Shaping a minibinder against the flagellar chaperone FlgN

FlgN is a flagellar export chaperone, and the target here was the Bacterioplanoides protein, or possibly one domain of it. The site was a long, mostly helical surface that mixed hydrophobic patches with glutamines, serines and arginines. An 88-residue minibinder lay against it, mainly through its third helix.

Target sequence: MPDISTTFAQLLISELQVTQSLHQLLEQELAAFRNRELKPLADLQQQKSQLLSTLQSQSRQRLDWMTQEQLPHSRDCLLRPEFADQNEIKTLWQQLADSYSANQHLSEVLSEMVLKARKSTIDQLNILRGKQNDPQLYSATGKARGLNRGSGYTTA

Starting binder: MDEELYEVFKEYAEELKEAEDIEEAEEIFEDFERWLDRYLRELKEEDFEEFLGGFKFSQALILFYLLIIAFIKKKVKKKKKKKKKKKK

Computed backbone of the complex, before any changes:
């Protein structure tokens, strides 16, 4: 039977691998958007949905296991005496946190680019409609920025 | 719910492509807007750190933008059809 440190490491490694695959995909999305290649951008979305579903499943498995082992769902889990001399666990935790943070940054850049492109597209649509003021432009922009949920800050 | 976002987008994008007139296309686009608004309100953050909710939100923005582009292409295409009929 694997001990608590071996199991935790396996969970962290599995989740880290998925976050790294997501990072590569986010870079591809950014490149496609910067090159104005909407078809490649669209083609990536199915794979992105699959990666996010997998990441959710992996994170759920880790959190459920941590609950089972009475570990807090935060960095405080590293204070457990069984981990005091486990540099591998501390390293994996930091790598996972850094990977989430890097993906957050790329997602924020993508979101800002999309919102700017959406504004430009709505302006073009208004010209085709004969120069109407578009109150939806202000509402959608404010609403998307006001949520801020995709802009999370802290790493776990 | 999260695997549903892309699949729902695919269904609406196909319906928009097959729409027979502008009124139908506008209804399809508006239905997706309402569905997306509900999806964004129901995103859960307690499953994960705030990061996963943010990644899903970012994808929702991208998918909505792609649907706006498809809608505009549909409107431009129908406008050109009406212009051709008038010239005759």
């Amino acid at each position: 039977m694997p001990d608590i440190s071996t199991t935790f490491a396996q969970l962290l490694i599995s989740e880290l691998q998925v976050t790294q695959s997501l990072h590569q995909l986010l870079e591809q999305e950014l490149a496609a958007f910067r090159n104005r290649e909407l078809k490649p951008l669209a083609d990536l979305q199915q794979q992105k949905s699959q990666l996010l579903s997998t990441l959710q499943s992996q994170s759920r498995q880790r959190l459920d296991w941590m609950t089972q082992e009475q570990l807090p769902h935060s960095r405080d889990c590293l204070l457990r005496p069984e981990f005091a001399d486990q540099n591998e666990i501390k390293t994996l935790w930091q790598q996972l946190a850094d990977s989430y943070s890097a993906n957050q940054h790329l997602s924020e850049v993508l979101s800002e680019m999309v919102l700017k492109a959406r504004k430009s597209t709505i302006d073009q649509l208004n010209i085709l409609r004969g120069k109407q003021n578009d109150p939806q432009l202000y509402s959608a922009t404010g609403k998307a920025r006001g949520l801020n949920r995709g802009s999370g800050y802290t790493t776990a | 719910m999260d695997e549903e976002l892309y699949e729902v987008f695919k269904e609406y994008a196909e319906e928009l492509k097959e729409a027979e007139d502008i009124e139908e296309a506008e209804e399809i686009f508006e239905d997706f807007e309402r569905w997306l608004d509900r999806y964004l309100r129901e995103l859960k953050e307690e499953d994960f750190e705030e990061f996963l909710g943010g990644f899903k939100f970012s994808q929702a923005l991208i998918l909505f933008y792609l649907l706006i582009i498809a809608f505009i292409k549909k409107k431009v295409k129908k406008k050109k059809k009406k212009k051709k009929k008038k010239k005759k």

All structures and binding effects described here were computed, not measured. Each step mutated the parent sequence, meaning the best design so far, and was judged against it. Mutated residues always belong to the binder, and the partners they touch belong to the target.

The first step made I68L, I69V and I72L in helix 3. Ile68 had touched Arg118 and Thr121, Ile69 Leu38, and Ile72 Thr121 and Leu125. The trio was predicted to be helpful and became the parent sequence. The binder shifted, with Val69 still on Leu38, Leu68 adding Ile122 and Leu72 adding Gln124. Leucine branches farther from the backbone than isoleucine, which may have improved the fit.

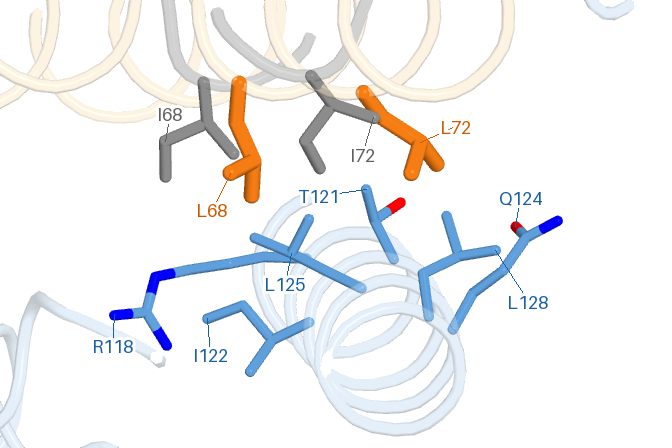
I68L and I72L near target Arg118, Thr121, Ile122 and Leu125, with old side chains gray, new ones orange and target residues blue. Each close-up shows one of several predicted models, with close polar atoms joined by dashes; the text counts only contacts that most of the models share.

Step two paired Y6H with Y65F. Tyr6 in helix 1 had rested on Gln45 and Gln46, and Tyr65 in helix 3 on Phe33, Leu38, Val114, Ala117 and Arg118. The predicted effect was harmless but no gain, so the parent sequence stayed. The binder moved again, His6 found no steady partner, and Phe65 lost only Phe33. New contacts elsewhere may have offset the losses.

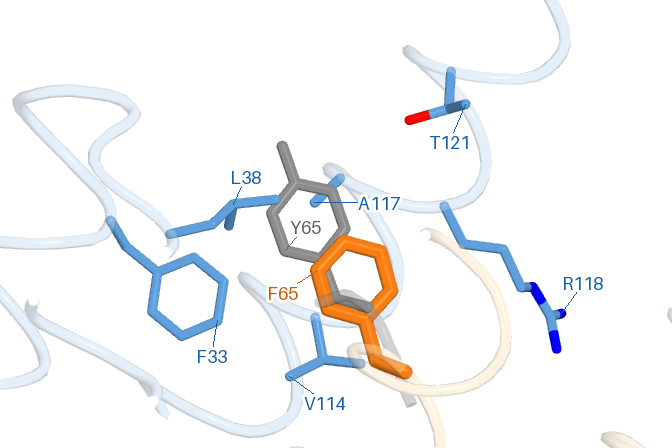
Y65F beside target Phe33, Leu38, Val114, Ala117 and Arg118.

Next came D37R, I62T and K79M. Asp37 in helix 2 had no steady partner, Ile62 sat on Leu41, and Lys79 hydrogen-bonded to the backbone of Leu128. This set was predicted to be helpful and was carried forward. Arg37 grazed Leu115, Thr62 kept Leu41, and Met79 lay against Arg129. The binder resettled, with Tyr6 leaving the interface and helix 2 gaining contacts with target Leu115, Ile122 and Leu125, which probably mattered.

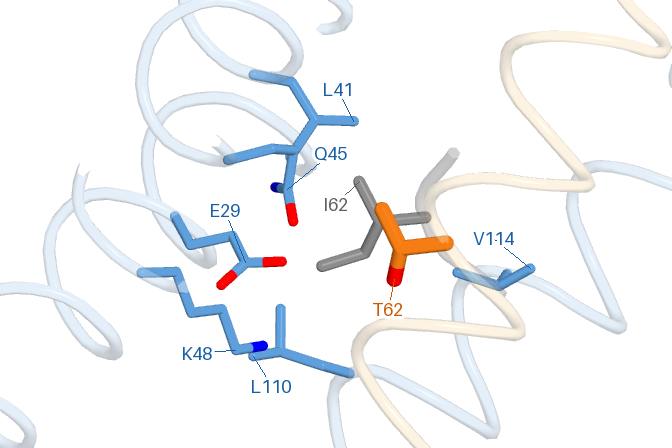
I62T among target Leu41, Gln45, Lys48 and Val114.

Step four combined F51Q with Y65F. Phe51 in helix 3 had touched Tyr100 and Gln104, while Tyr65 by now hydrogen-bonded to Thr121 as well as packing nearby. Predicted to be helpful, the pair entered the parent sequence. Gln51 kept both partners, and Phe65 held Val114, Ala117 and Arg118 but released Phe33 and Thr121. The contacts did not explain the gain, though an amide might suit a spot beside target Gln104.

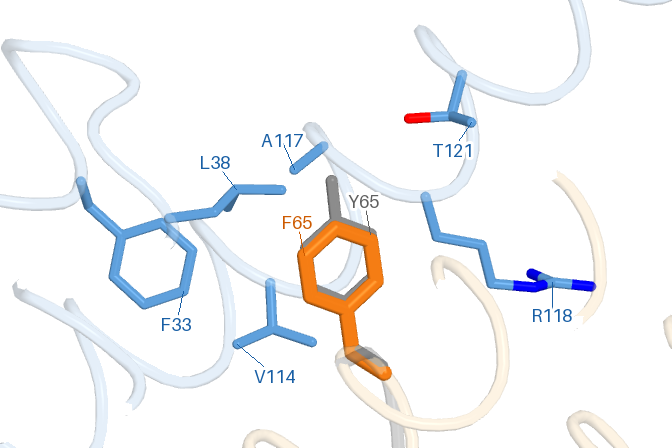
Y65F near target Val114, Ala117, Arg118 and Thr121.

Y6H, L52I and L63Q followed. Tyr6 no longer had a steady partner, Leu52 touched Leu55 and Gln56, and Leu63 touched Gln45. The prediction was that they were harmful, and they were dropped. His6 stayed free, Gln63 kept Gln45, and Ile52 traded Gln56 for Tyr100. The binder loop before helix 3 lost packing against target Arg62 and His73, a possible cause.

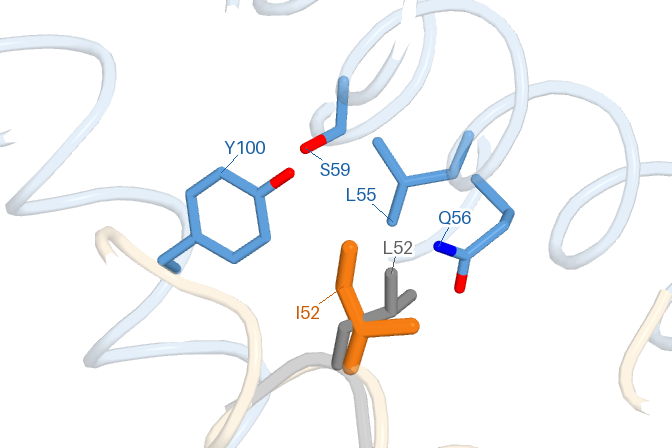
L52I beside target Leu55, Gln56 and Tyr100.

Step six tried D2A and F48M. Asp2 had only brushed Gln56, whereas Phe48, in that loop, nestled among Arg62, Trp93, Leu96, Ala97 and Tyr100. The pair was predicted to be harmful and was discarded. Ala2 had no steady contact, Met48 lost Arg62 and Ala97, and binder Asp47 lost its salt bridge to Arg62. A flat ring probably filled this partly aromatic pocket better than a flexible chain.

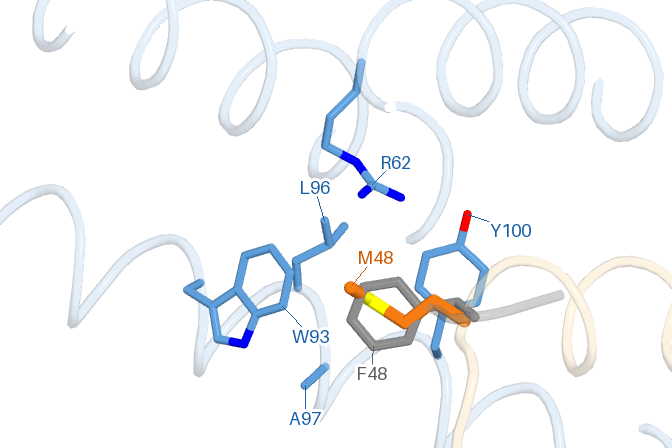
F48M among target Arg62, Trp93, Leu96, Ala97 and Tyr100.

Then came E23D and F65M. Glu23 in helix 2 had formed a salt bridge with Arg129, and Phe65 covered Val114, Ala117 and Arg118. These were predicted to be harmful and were not kept. Asp23 lost the bridge, perhaps because it was too short despite its matching charge. Met65 reached Phe33 but left Ala117 and Arg118.

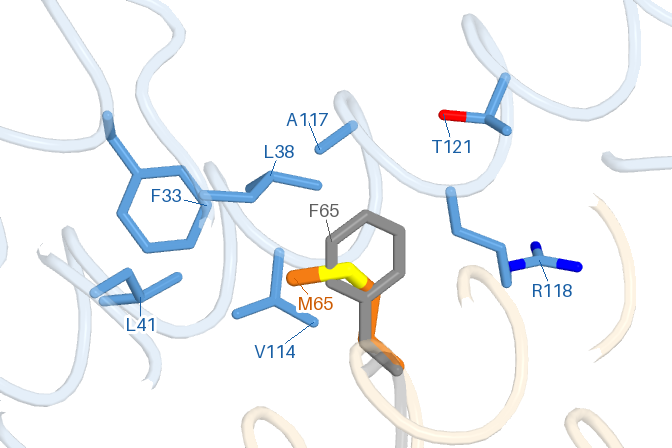
F65M near target Phe33, Val114, Ala117 and Arg118.

Step eight introduced E46V, F65K and V76P. Glu46 in the loop had skimmed His73, Phe65 sat on its usual patch, and Val76 lightly touched Leu125. The combination was predicted to be very harmful and was rejected. Val46 packed against Leu63 and His73, Lys65 lost Arg118, and Pro76 had no steady partner. Lysine likely brought unwelcome positive charge near Arg118, and proline may have disrupted helix 3.

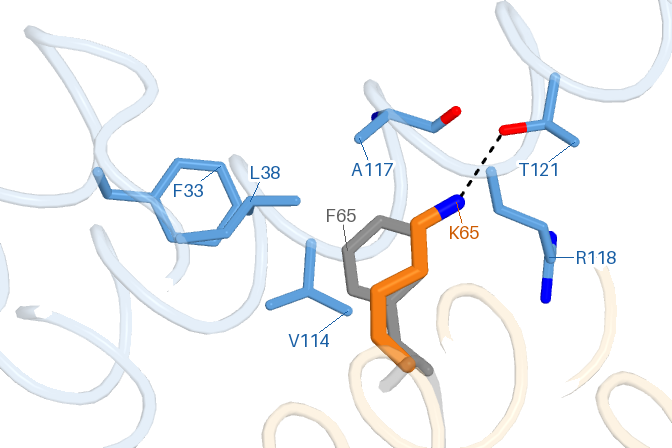
F65K beside target Val114, Ala117 and Arg118.

E46L, Q51M and L68Y made up step nine. Glu46 had been just in reach of His73, Gln51 lay on Tyr100 and Gln104, and Leu68 on Arg118. Their predicted effect was strongly harmful, leaving the parent sequence unchanged. Leu46 grazed Gln104, Met51 kept its partners, and Tyr68 only brushed Arg118 and Ile122. Tyrosine may have been too bulky, and binder Asp47 also lost its bridge to Arg62.

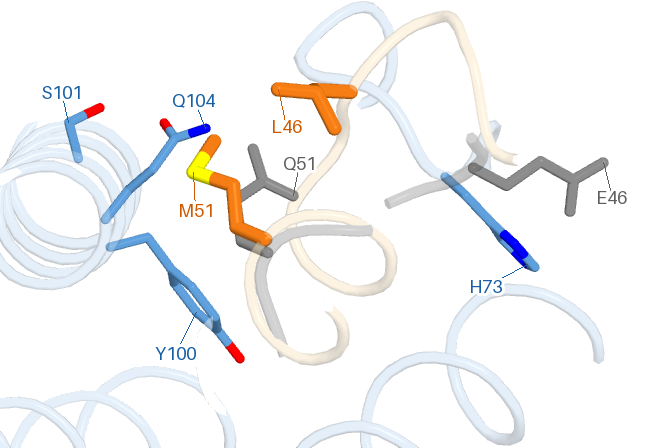
Q51M and E46L near target His73, Tyr100 and Gln104.

Step ten made D2Q, F29M and E30K. Asp2 had skimmed Gln56, while in helix 2 Phe29 packed against Leu115 and Arg118 and Glu30 formed a salt bridge with Arg118. The set was predicted to be very harmful and was abandoned. Gln2 settled on Gln56, but Met29 lost Leu115 and Lys30 had no steady partner. Reversing the charge beside an arginine was a likely cost, even though binder Glu33 took up a bridge to it.

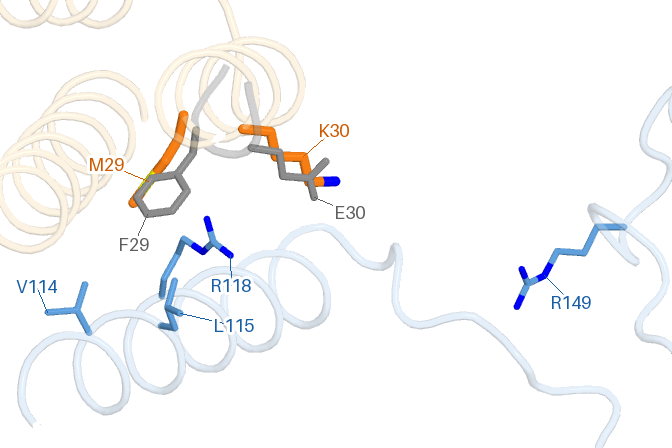
F29M and E30K near target Val114, Leu115 and Arg118.

F55L, Q59T and F65L all fell in helix 3. Phe55 had been surrounded by Leu22, Leu52, Leu55, Tyr100, Asn103 and Gln104, Gln59 hydrogen-bonded to Gln45 and Ser49, and Phe65 covered its patch. Predicted to be harmful, they were set aside. Leu55 of the binder touched only target Leu26 and Leu52, Thr59 bonded to Lys48 instead, and Leu65 added Phe33. The smaller residues at 55 and 59 apparently could not span their sites.

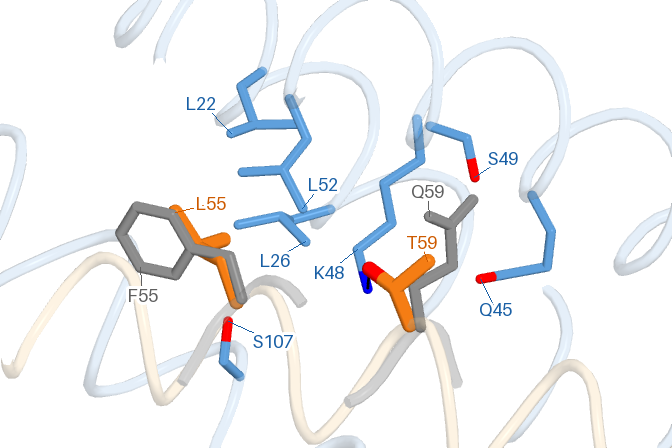
F55L and Q59T among target Leu22, Leu26, Gln45, Lys48, Ser49 and Leu52.

Step twelve changed helix 2 with E27Q, F29T and R37E. Glu27 had no steady partner, Phe29 touched Leu115 and Arg118, and Arg37 grazed Leu115. The outcome was predicted to be harmful, so the parent sequence remained. Neither Gln27 nor Glu37 made steady contact, and Thr29 kept only Arg118. A small polar residue probably left target Leu115 less well covered.

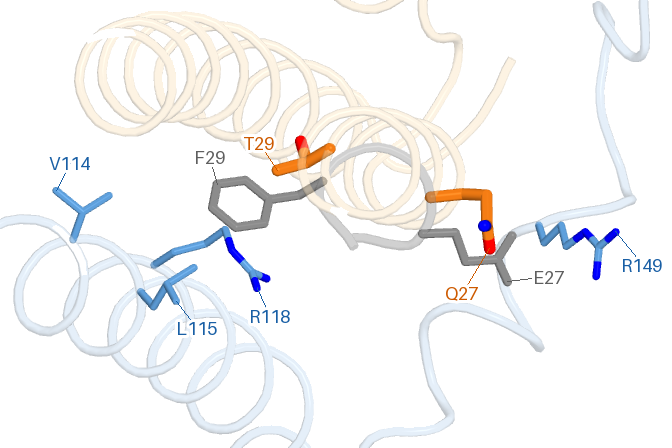
F29T and E27Q near target Val114, Leu115 and Arg118.

E27K, F29N and L52I came next. Glu27 had been free, Phe29 lay across Leu115 and Arg118, and Leu52 against Leu55 and Gln56. This trio, predicted to be severely harmful, was dropped. Lys27 stayed free, Asn29 lost Leu115, and Ile52 added Tyr100. Binder Glu23 and Glu30 both lost their salt bridges, suggesting that helix 2 had loosened.

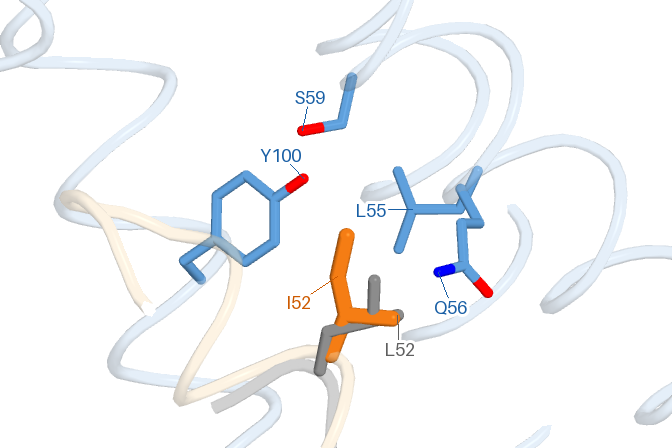
L52I near target Leu55, Gln56, Ser59 and Tyr100.

Step fourteen tested K56I, F57E and F65Y in helix 3. Lys56 had hydrogen-bonded to Gln56, Phe57 grazed Ser111, and Phe65 touched Val114, Ala117 and Arg118. Together they were predicted to be harmful and were not retained. Ile56 could not form that bond, Glu57 had no steady partner, and binder Ser58 lost its bond to Ser111. Tyr65 regained its bond to Thr121, which seemingly did not compensate.

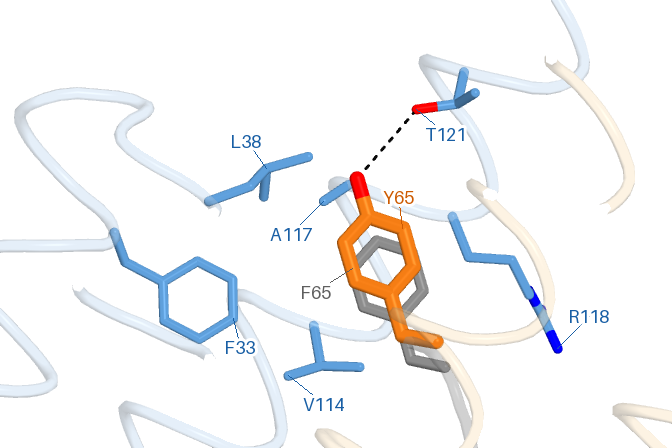
F65Y beside target Val114, Ala117, Arg118 and Thr121.

R34V, Q59E and M79A followed. Arg34 had no steady partner, Gln59 bonded to Ser49 and to the side chain and backbone of Gln45, and Met79 rested on Arg129. The prediction again was harmful, and the parent sequence stood. Val34 and Ala79 made no steady contact, while Glu59 kept Ser49 but lost Gln45. Unlike glutamine, a charged glutamate cannot donate a hydrogen bond to a backbone carbonyl, which may explain part of the decline.

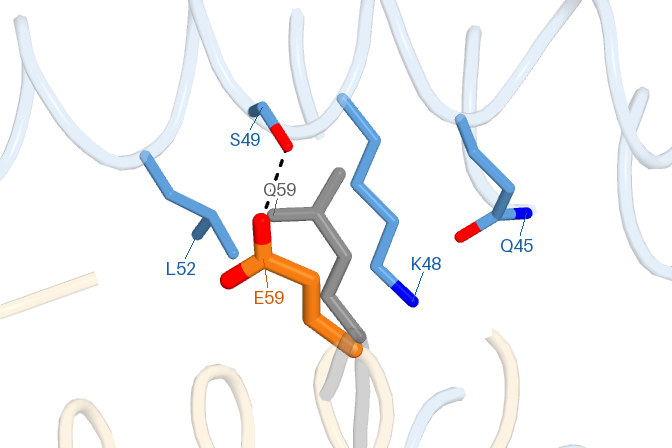
Q59E among target Gln45, Lys48, Ser49 and Leu52.

Step sixteen made E23Q, R34F and Q51M. Glu23 had bridged to Arg129, Arg34 was free, and Gln51 touched Tyr100 and Gln104. These were predicted to be very harmful and were discarded. Gln23 lost the bridge, Phe34 found no partner, and Met51 kept its contacts. Binder Asp47 came away from target Leu63 and His73, so both the lost charge and a looser loop may have contributed.

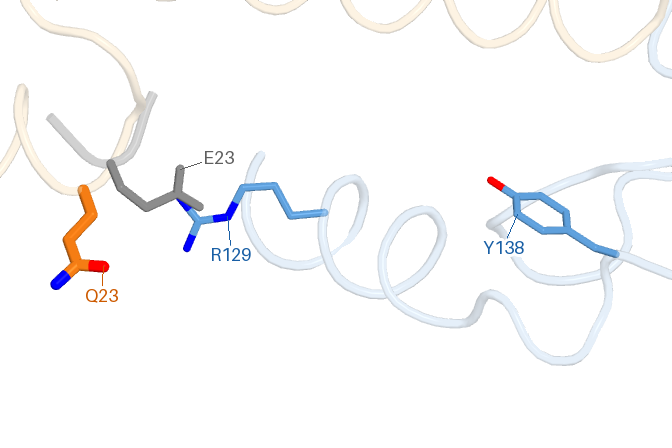
E23Q near target Arg129 and Tyr138.

The best design was the one from step four, carrying D37R, F51Q, I62T, Y65F, I68L, I69V, I72L and K79M. It was predicted to be far better than the start, with a confidently modelled interface.

Final binder: MDEELYEVFKEYAEELKEAEDIEEAEEIFEDFERWLRRYLRELKEEDFEEQLGGFKFSQALTLFFLLLVAFLKKKVKKMKKKKKKKKK

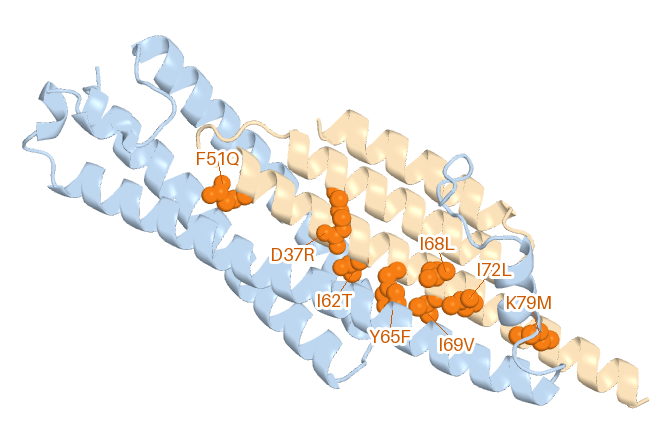
The final complex, with the target pale blue, the binder pale orange and side chains that differ from the start as orange spheres.

Mutations always came in groups, so preferences at single positions remained inferences. The predictions favored aromatic rings at binder Phe48 and Phe55, in the pockets around target Tyr100, and at Phe29 and Phe65, around target Val114, Leu115 and Arg118. They favored moderate aliphatic side chains at binder positions 68, 69 and 72, with polar Gln51, Lys56, Ser58 and Gln59 facing the target's glutamines and serines. Binder Glu23, Glu26, Glu30 and Asp47 supplied negative charge for target Arg129, Arg118 and Arg62. The predictions argued against shortening or neutralizing Glu23, placing lysine near target Arg118, replacing those rings with smaller or more flexible side chains, and putting tyrosine at position 68 or proline in helix 3.